An aspartate in a loop, next to a lysine and a leucine, marked one end of the site on this target, a DRBM domain-containing protein from Sistotremastrum. The site ran across several strands to a second loop rich in small and nonpolar residues.

Target sequence: MPGQTEWQRFQALIRAHQFQTDDYLNKLNELAQQNHINLTWNDTSDGPSHDKLWQSYPTVGGEALGKFLQAAANRQAARGLSAREVYSQIRGL

Starting minibinder, 84 residues: DELLSKETKEEIIELLKKAGFEVDAIMVNLFSNAYFISVLVKIKDGPEVIIFKFRYPAKSKLPSKEEILEDLKRAIEEVKKKLQ

Backbone model:
């Protein structure tokens, strides 16, 4: 549709596809890839090298979606929590 | 879930709005005997994101609103120097 961003398109796709597992990170990446949505994850950390708090949030179509920032003890877990937040908020869960 | 009061969050948002930033997220985590406070903002009209990060030793309570706001004011000043 004219004027629709990739993020708006991705939201519609998420609303239309109920995930059957709690593997939200992989499922969002798969959904984005299958629909040619540019989904990337931005990671950062803080704290001493052996005890870092990791944070992650997504970018969709160049739009940084900082409101889905989540934190965990490692990068993959932070991405997973952020992915879960995206899915939950967009589906109204 | 709410380690920061609604009033503190509102003051953080207003301070950043006055400085030209739009707040996307405010997070507080108790991790490894410290409170980690992160404030994720966008620069108005840009795709760029800044995360203001603060770490406070966990004694038994989150630092005061006044301490958080003073640290944020200093961080805002430093970021503005770098943007010049």
């Amino acid at each position: 549709m004219p004027g629709q961003t990739e993020w708006q398109r991705f939201q519609a796709l998420i609303r239309a596809h109920q995930f059957q597992t709690d593997d939200y990170l992989n499922k969002l990446n798969e959904l984005a890839q299958q629909n040619h949505i540019n989904l990337t994850w931005n990671d950062t950390s803080d704290g001493p090298s052996h005890d870092k708090l990791w944070q992650s949030y997504p970018t969709v179509g160049g739009e940084a979606l900082g409101k889905f920032l989540q934190a965990a003890a490692n990068r993959q877990a932070a991405r997973g929590l952020s992915a879960r937040e995206v899915y939950s908020q967009i589906r109204g869960l | 879930d709410e380690l920061l009061s609604k009033e503190t969050k509102e003051e953080i948002i207003e301070l950043l709005k006055k400085a030209g930033f739009e707040v996307d997220a405010i997070m507080v985590n108790l991790f490894s005997n410290a409170y980690f406070i992160s404030v994720l903002v966008k620069i108005k009209d840009g795709p760029e994101v800044i995360i203001f990060k603060f770490r406070y030793p966990a004694k038994s309570k989150l630092p005061s609103k006044e301490e958080i706001l003073e640290d944020l004011k200093r961080a805002i000043e430093e970021v503005k120097k770098k943007l010049q």

All structures and binding effects were model predictions, and experiments might show otherwise. Each mutant was built on and compared with the best design so far, the incumbent. Substituted residues belong to the binder, and the residues they contact belong to the target.

The first mutant, with tryptophan in place of Asp24 and tyrosine in place of Phe31, both on strand 1, was a much poorer predicted binder. Tyr31 kept the ring's contacts and added a hydrogen bond to the Lys52 backbone. Trp24, however, lay against Ala64 instead of Gly66, and binder Lys42 lost Ala64, suggesting that the bulky indole displaced it.

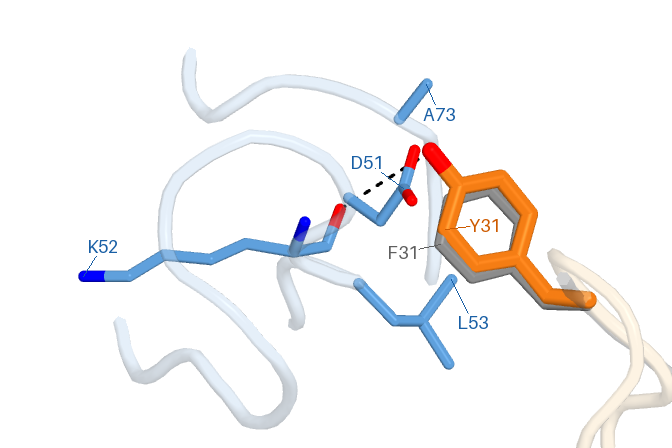
Tyrosine in place of Phe31 near target Asp51, Lys52, Leu53 and Ala73, with the old side chain gray, the new one orange and target residues blue. Each close-up shows one of several predicted models, with close polar atoms joined by dashes; a bond that most other predictions lack is treated as absent in the text.

With serine in place of Asp24, valine in place of Ser32, lysine in place of Ser38 and tyrosine in place of Lys53, predicted binding was greatly reduced. No reliable pose emerged to explain this, although the two serines and the lysine that were replaced had hydrogen-bonded to Asp51, Gln55, Thr44 and the Ser45 backbone.

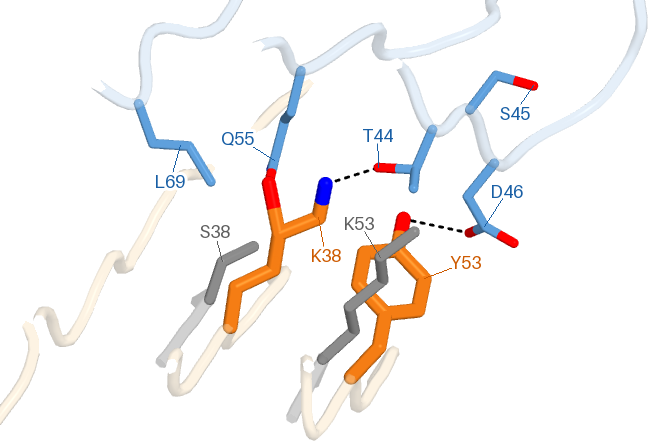
Tyrosine in place of Lys53 and lysine in place of Ser38, with target Thr44, Ser45, Asp46 and Gln55.

Valine in place of Asn29, lysine in place of Phe31, tyrosine in place of Phe36 and leucine in place of Ile51 were together computed to be favorable. Lys31 formed a salt bridge with Asp51 and a hydrogen bond to the Lys52 backbone while still resting on Leu53 and Ala73. Lysine plausibly suited this spot by offering both a nonpolar stem and a charged tip. Val29 retained Leu53, Tyr36 on strand 2 retained Asp46, Gly47 and Leu53, and Leu51 on strand 3 only grazed the target. The four substitutions, none tested alone, passed into the new incumbent.

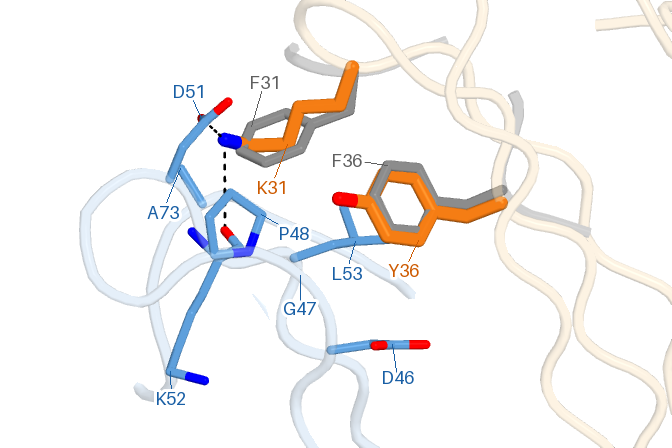
Lysine in place of Phe31 and tyrosine in place of Phe36, with target Asp46, Gly47, Asp51, Lys52 and Leu53.

A mutant carrying glutamate in place of Asp24, glycine in place of Ala25, aspartate in place of Ser32 and tryptophan in place of Tyr36 was predicted to bind far more weakly. Asp32 replaced a loop hydrogen bond to Asp51 with a nearby like charge, a probable source of repulsion. Gly25 gave up Leu69, while Glu24 and Trp36 kept their predecessors' partners.

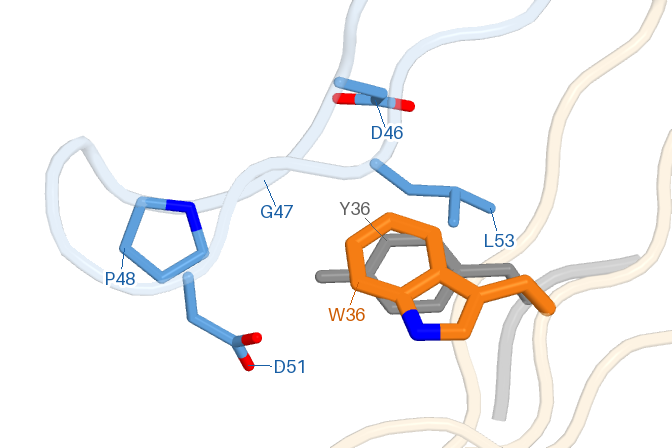
Tryptophan in place of Tyr36, with target Asp46, Gly47, Asp51 and Leu53.

Glutamate in place of Lys31, histidine in place of Tyr36, arginine in place of Lys42 and methionine in place of Leu51 were predicted to be very harmful as a set. Glu31 and His36 each retained only Leu53, and the charge reversal removed the salt bridge to Asp51. These losses apparently outweighed Arg42's hydrogen bond to the Ala64 backbone and Met51's packing against Thr44 and Leu69.

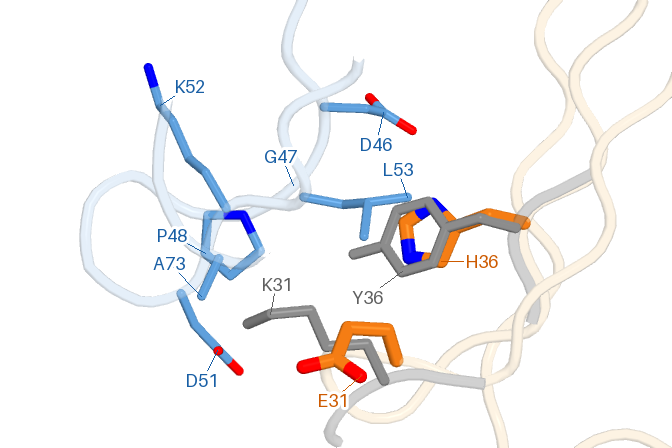
Histidine in place of Tyr36 and glutamate in place of Lys31, with target Asp46, Gly47, Asp51, Lys52 and Leu53.

Combining leucine in place of Met27, leucine in place of Lys31, asparagine in place of Ser38 and proline in place of Val49 gave a much poorer predicted binder. Leu27, Asn38 and Pro49 preserved the existing contacts. Leu31 still met Leu53 but lost Asp51, Lys52 and Ala73, suggesting that a nonpolar side chain could do only part of the lysine's job.

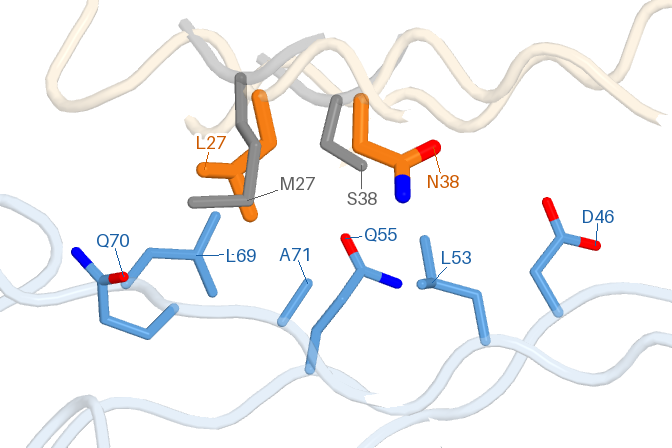
Leucine in place of Met27 and asparagine in place of Ser38, with target Gln55, Leu69, Gln70 and Ala71.

Glycine in place of Asp24, paired with arginine in place of Tyr36, was computed to be strongly unfavorable. Arg36 gained a salt bridge to Asp51 and hydrogen bonds to the Asp46 and Asp51 backbones, but no longer lay over Gly47. Gly24 hardly reached Gly66, and binder Leu40 and Val49 lost Leu69 and Ala64, respectively. The new polar bonds seemingly could not repay the lost packing.

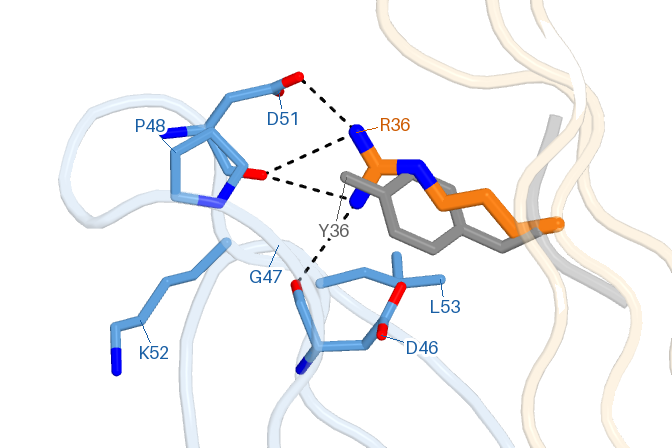
Arginine in place of Tyr36, with target Asp46, Gly47, Asp51 and Leu53.

Predicted binding was improved by lysine in place of Gly20, leucine in place of Met27, glycine in place of Asp45 and lysine in place of Pro47. Leu27 stayed on Leu69 and Gln70, and binder Lys42 regained a hydrogen bond to the Ala64 backbone. The other three substitutions lay in loops without stable target contacts, so the interface offered little explanation. This mutant became the incumbent.

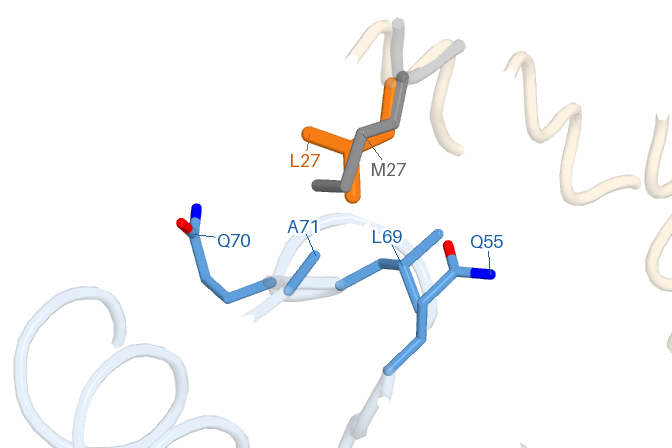
Leucine in place of Met27, with target Gln55, Leu69, Gln70 and Ala71.

The mutant with phenylalanine in place of Leu27, tryptophan in place of Tyr36, methionine in place of Leu51 and arginine in place of Lys53 was predicted to bind much more weakly. Both larger rings kept the old partners, Phe27 added Ala71, and Met51 reached Tyr57. Arg53 traded a hydrogen bond to Thr44 for a salt bridge with Asp46, and binder Ala25 lost Leu69. These mixed changes did not account for so large a decline.

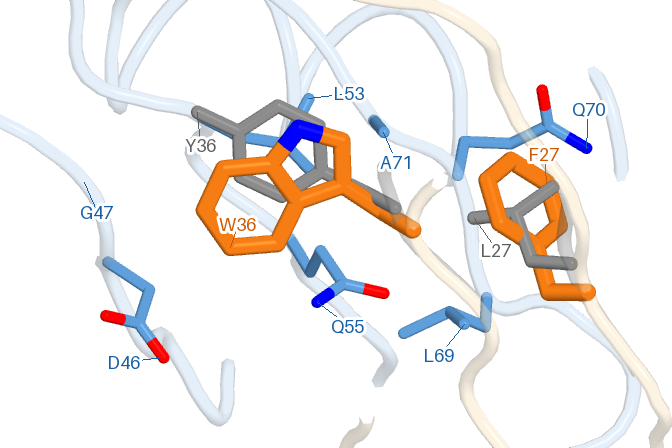
Tryptophan in place of Tyr36 and phenylalanine in place of Leu27, with target Asp46, Gly47, Leu53, Leu69 and Gln70.

Asparagine in place of Asp24, arginine in place of Ala25, serine in place of Lys42 and arginine in place of Leu51 were jointly computed to be unfavorable. Arg25 hydrogen-bonded to the Leu69 backbone and Arg51 to Thr44. However, Asn24 only brushed Gly66 and Lys67, and Ser42, probably too short, lost the Ala64 backbone.

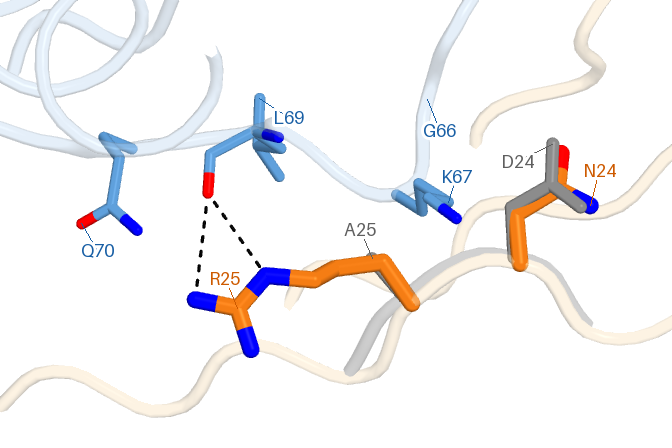
Arginine in place of Ala25 and asparagine in place of Asp24, with target Gly66, Lys67 and Leu69.

With alanine in place of Leu27, glutamine in place of Leu51, leucine in place of Lys53 and lysine in place of Arg55, predicted binding was sharply reduced. Ala27 scarcely reached Leu69 and lost Gln70, while the binder's new Leu53 could not hydrogen-bond to Thr44 or Ser45 through its side chain. Gln51 bonded to Thr44 and Gln55, and Lys55 paired with Asp46, apparently without compensating.

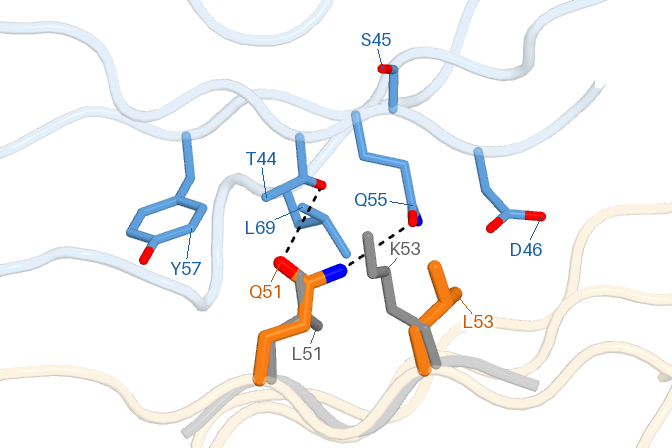
Leucine in place of Lys53 and glutamine in place of Leu51, with target Thr44, Ser45, Asp46 and Gln55.

Glutamate in place of Asp24, together with alanine in place of Leu40, yielded a better predicted binder. Where aspartate had simply rested on Gly66, the longer Glu24 hydrogen-bonded to the backbones of Gly66 and Lys67. Ala40 on strand 2 kept Gly66 but gave up Tyr57 and Leu69, and binder Lys47 made a main-chain hydrogen bond with Ala64. Glutamate had lacked these backbone bonds in the earlier mutant that retained Leu40, so the smaller alanine may have let the target loop settle closer. Both substitutions were carried forward.

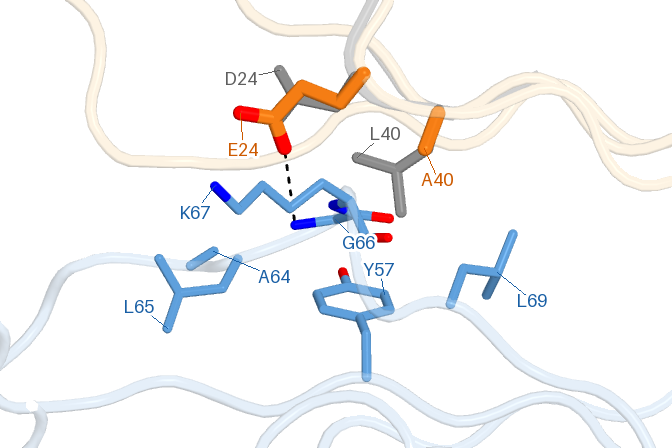
Glutamate in place of Asp24 and alanine in place of Leu40, with target Tyr57, Ala64, Gly66, Lys67 and Leu69.

Arginine in place of Lys42 and lysine in place of Arg74 left predicted binding essentially unchanged. Arg42 preserved the hydrogen bond to the Ala64 backbone, as another long donor might, and position 74 on helix 2 had no lasting target contact with either residue. The incumbent was retained.

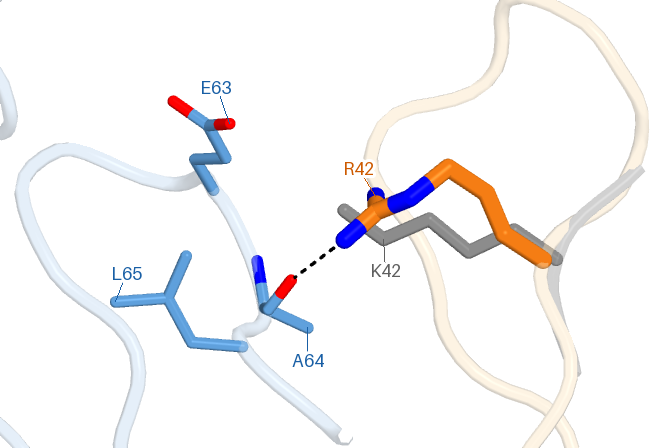
Arginine in place of Lys42, with target Glu63, Ala64 and Leu65.

A mutant bearing aspartate in place of Glu24, phenylalanine in place of Tyr36, valine in place of Ala40 and lysine in place of Arg55 was predicted to bind more weakly. Asp24 still touched Gly66 and Lys67 but lost the backbone hydrogen bonds, consistent with its shorter reach. Phe36 lost Gly47, Val40 added Leu69, and Lys55 stayed clear of the target.

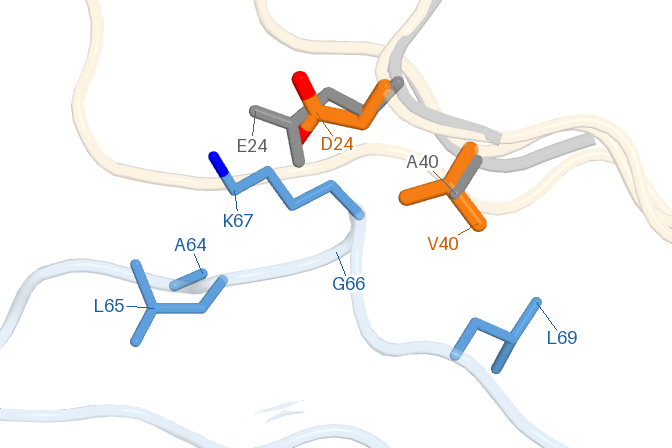
Aspartate in place of Glu24 and valine in place of Ala40, with target Gly66, Lys67 and Leu69.

Tyrosine in place of Glu24, methionine in place of Leu27, asparagine in place of Ser38 and proline in place of Lys47 were predicted to be very harmful in combination. Met27 and Asn38 kept their predecessors' partners. Tyr24 lost the bonds to the Gly66 and Lys67 backbones, and Pro47, which has no amide hydrogen, lost the main-chain bond to Ala64. Binder Lys42 also released Ala64, so a loosened hold on this loop was a likely cause.

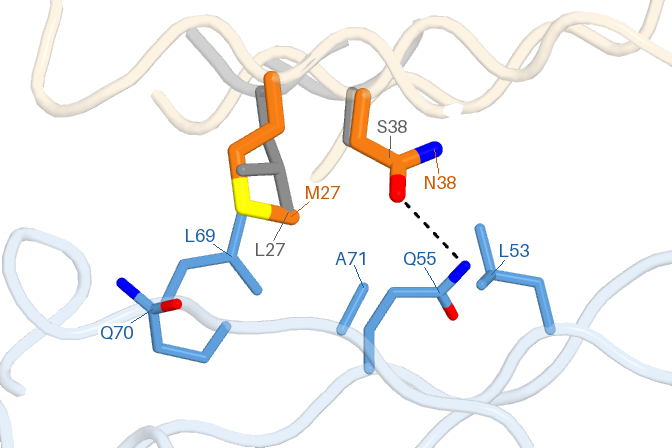
Methionine in place of Leu27 and asparagine in place of Ser38, with target Gln55, Leu69, Gln70 and Ala71.

Arginine in place of Glu24, phenylalanine in place of Tyr36, tyrosine in place of Lys42 and proline in place of Val49 produced a far poorer predicted binder. Arg24 merely lay against Lys67, lacking a carboxylate to accept backbone hydrogen bonds. Phe36 again lost Gly47, Pro49 shifted from Ala64 to Gly66, and binder Lys47 and Lys53 lost their bonds to Ala64 and Thr44, respectively. Tyr42 bonded to the Ala64 and Gly66 backbones, which apparently did not offset these losses.

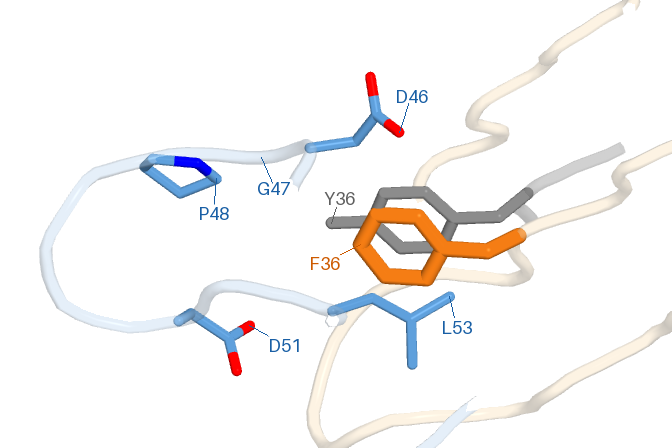
Phenylalanine in place of Tyr36, with target Asp46, Gly47, Asp51 and Leu53.

The best design overall was the mutant that introduced Glu24 and Ala40 onto the two earlier accepted sets. It was a far better predicted binder than the start, with a confidently modelled interface.

Final sequence: DELLSKETKEEIIELLKKAKFEVEAILVVLKSNAYYISVAVKIKGGKEVILFKFRYPAKSKLPSKEEILEDLKRAIEEVKKKLQ

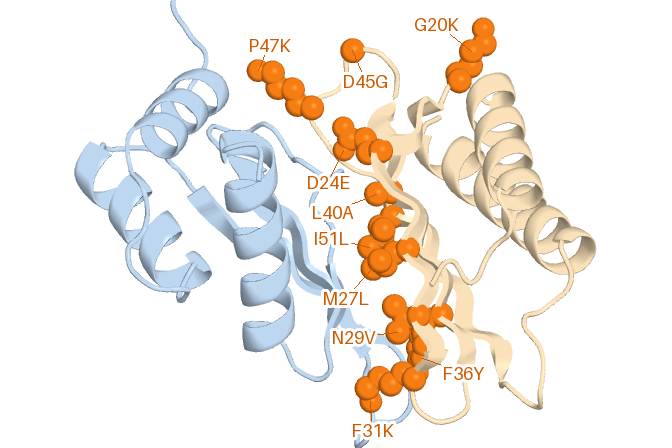
The final complex, with the target pale blue, the binder pale orange and side chains that differ from the start as orange spheres.

Because substitutions always came in groups, the preferences at single positions were inferences. Around target Asp51 and Leu53, the predictions favored lysine at binder position 31 for both charge pairing and packing, a small hydrogen-bond donor at 32, valine at 29 and tyrosine at 36. Along the target strands, they favored serine at 38 for Gln55, lysine at 53 for Thr44 and Asp46, and a medium-sized nonpolar residue at 27 for Leu69 through Ala71. At the target loop from Ala64 to Lys67, they favored glutamate at 24 paired with alanine at 40, lysine or arginine at 42, valine at 49 and a residue other than proline at 47.

The predictions disfavored mutants that put acidic residues near target Asp51, aromatic or basic residues at binder position 24, or tryptophan at 36, and those that gained new polar bonds at the expense of established contacts.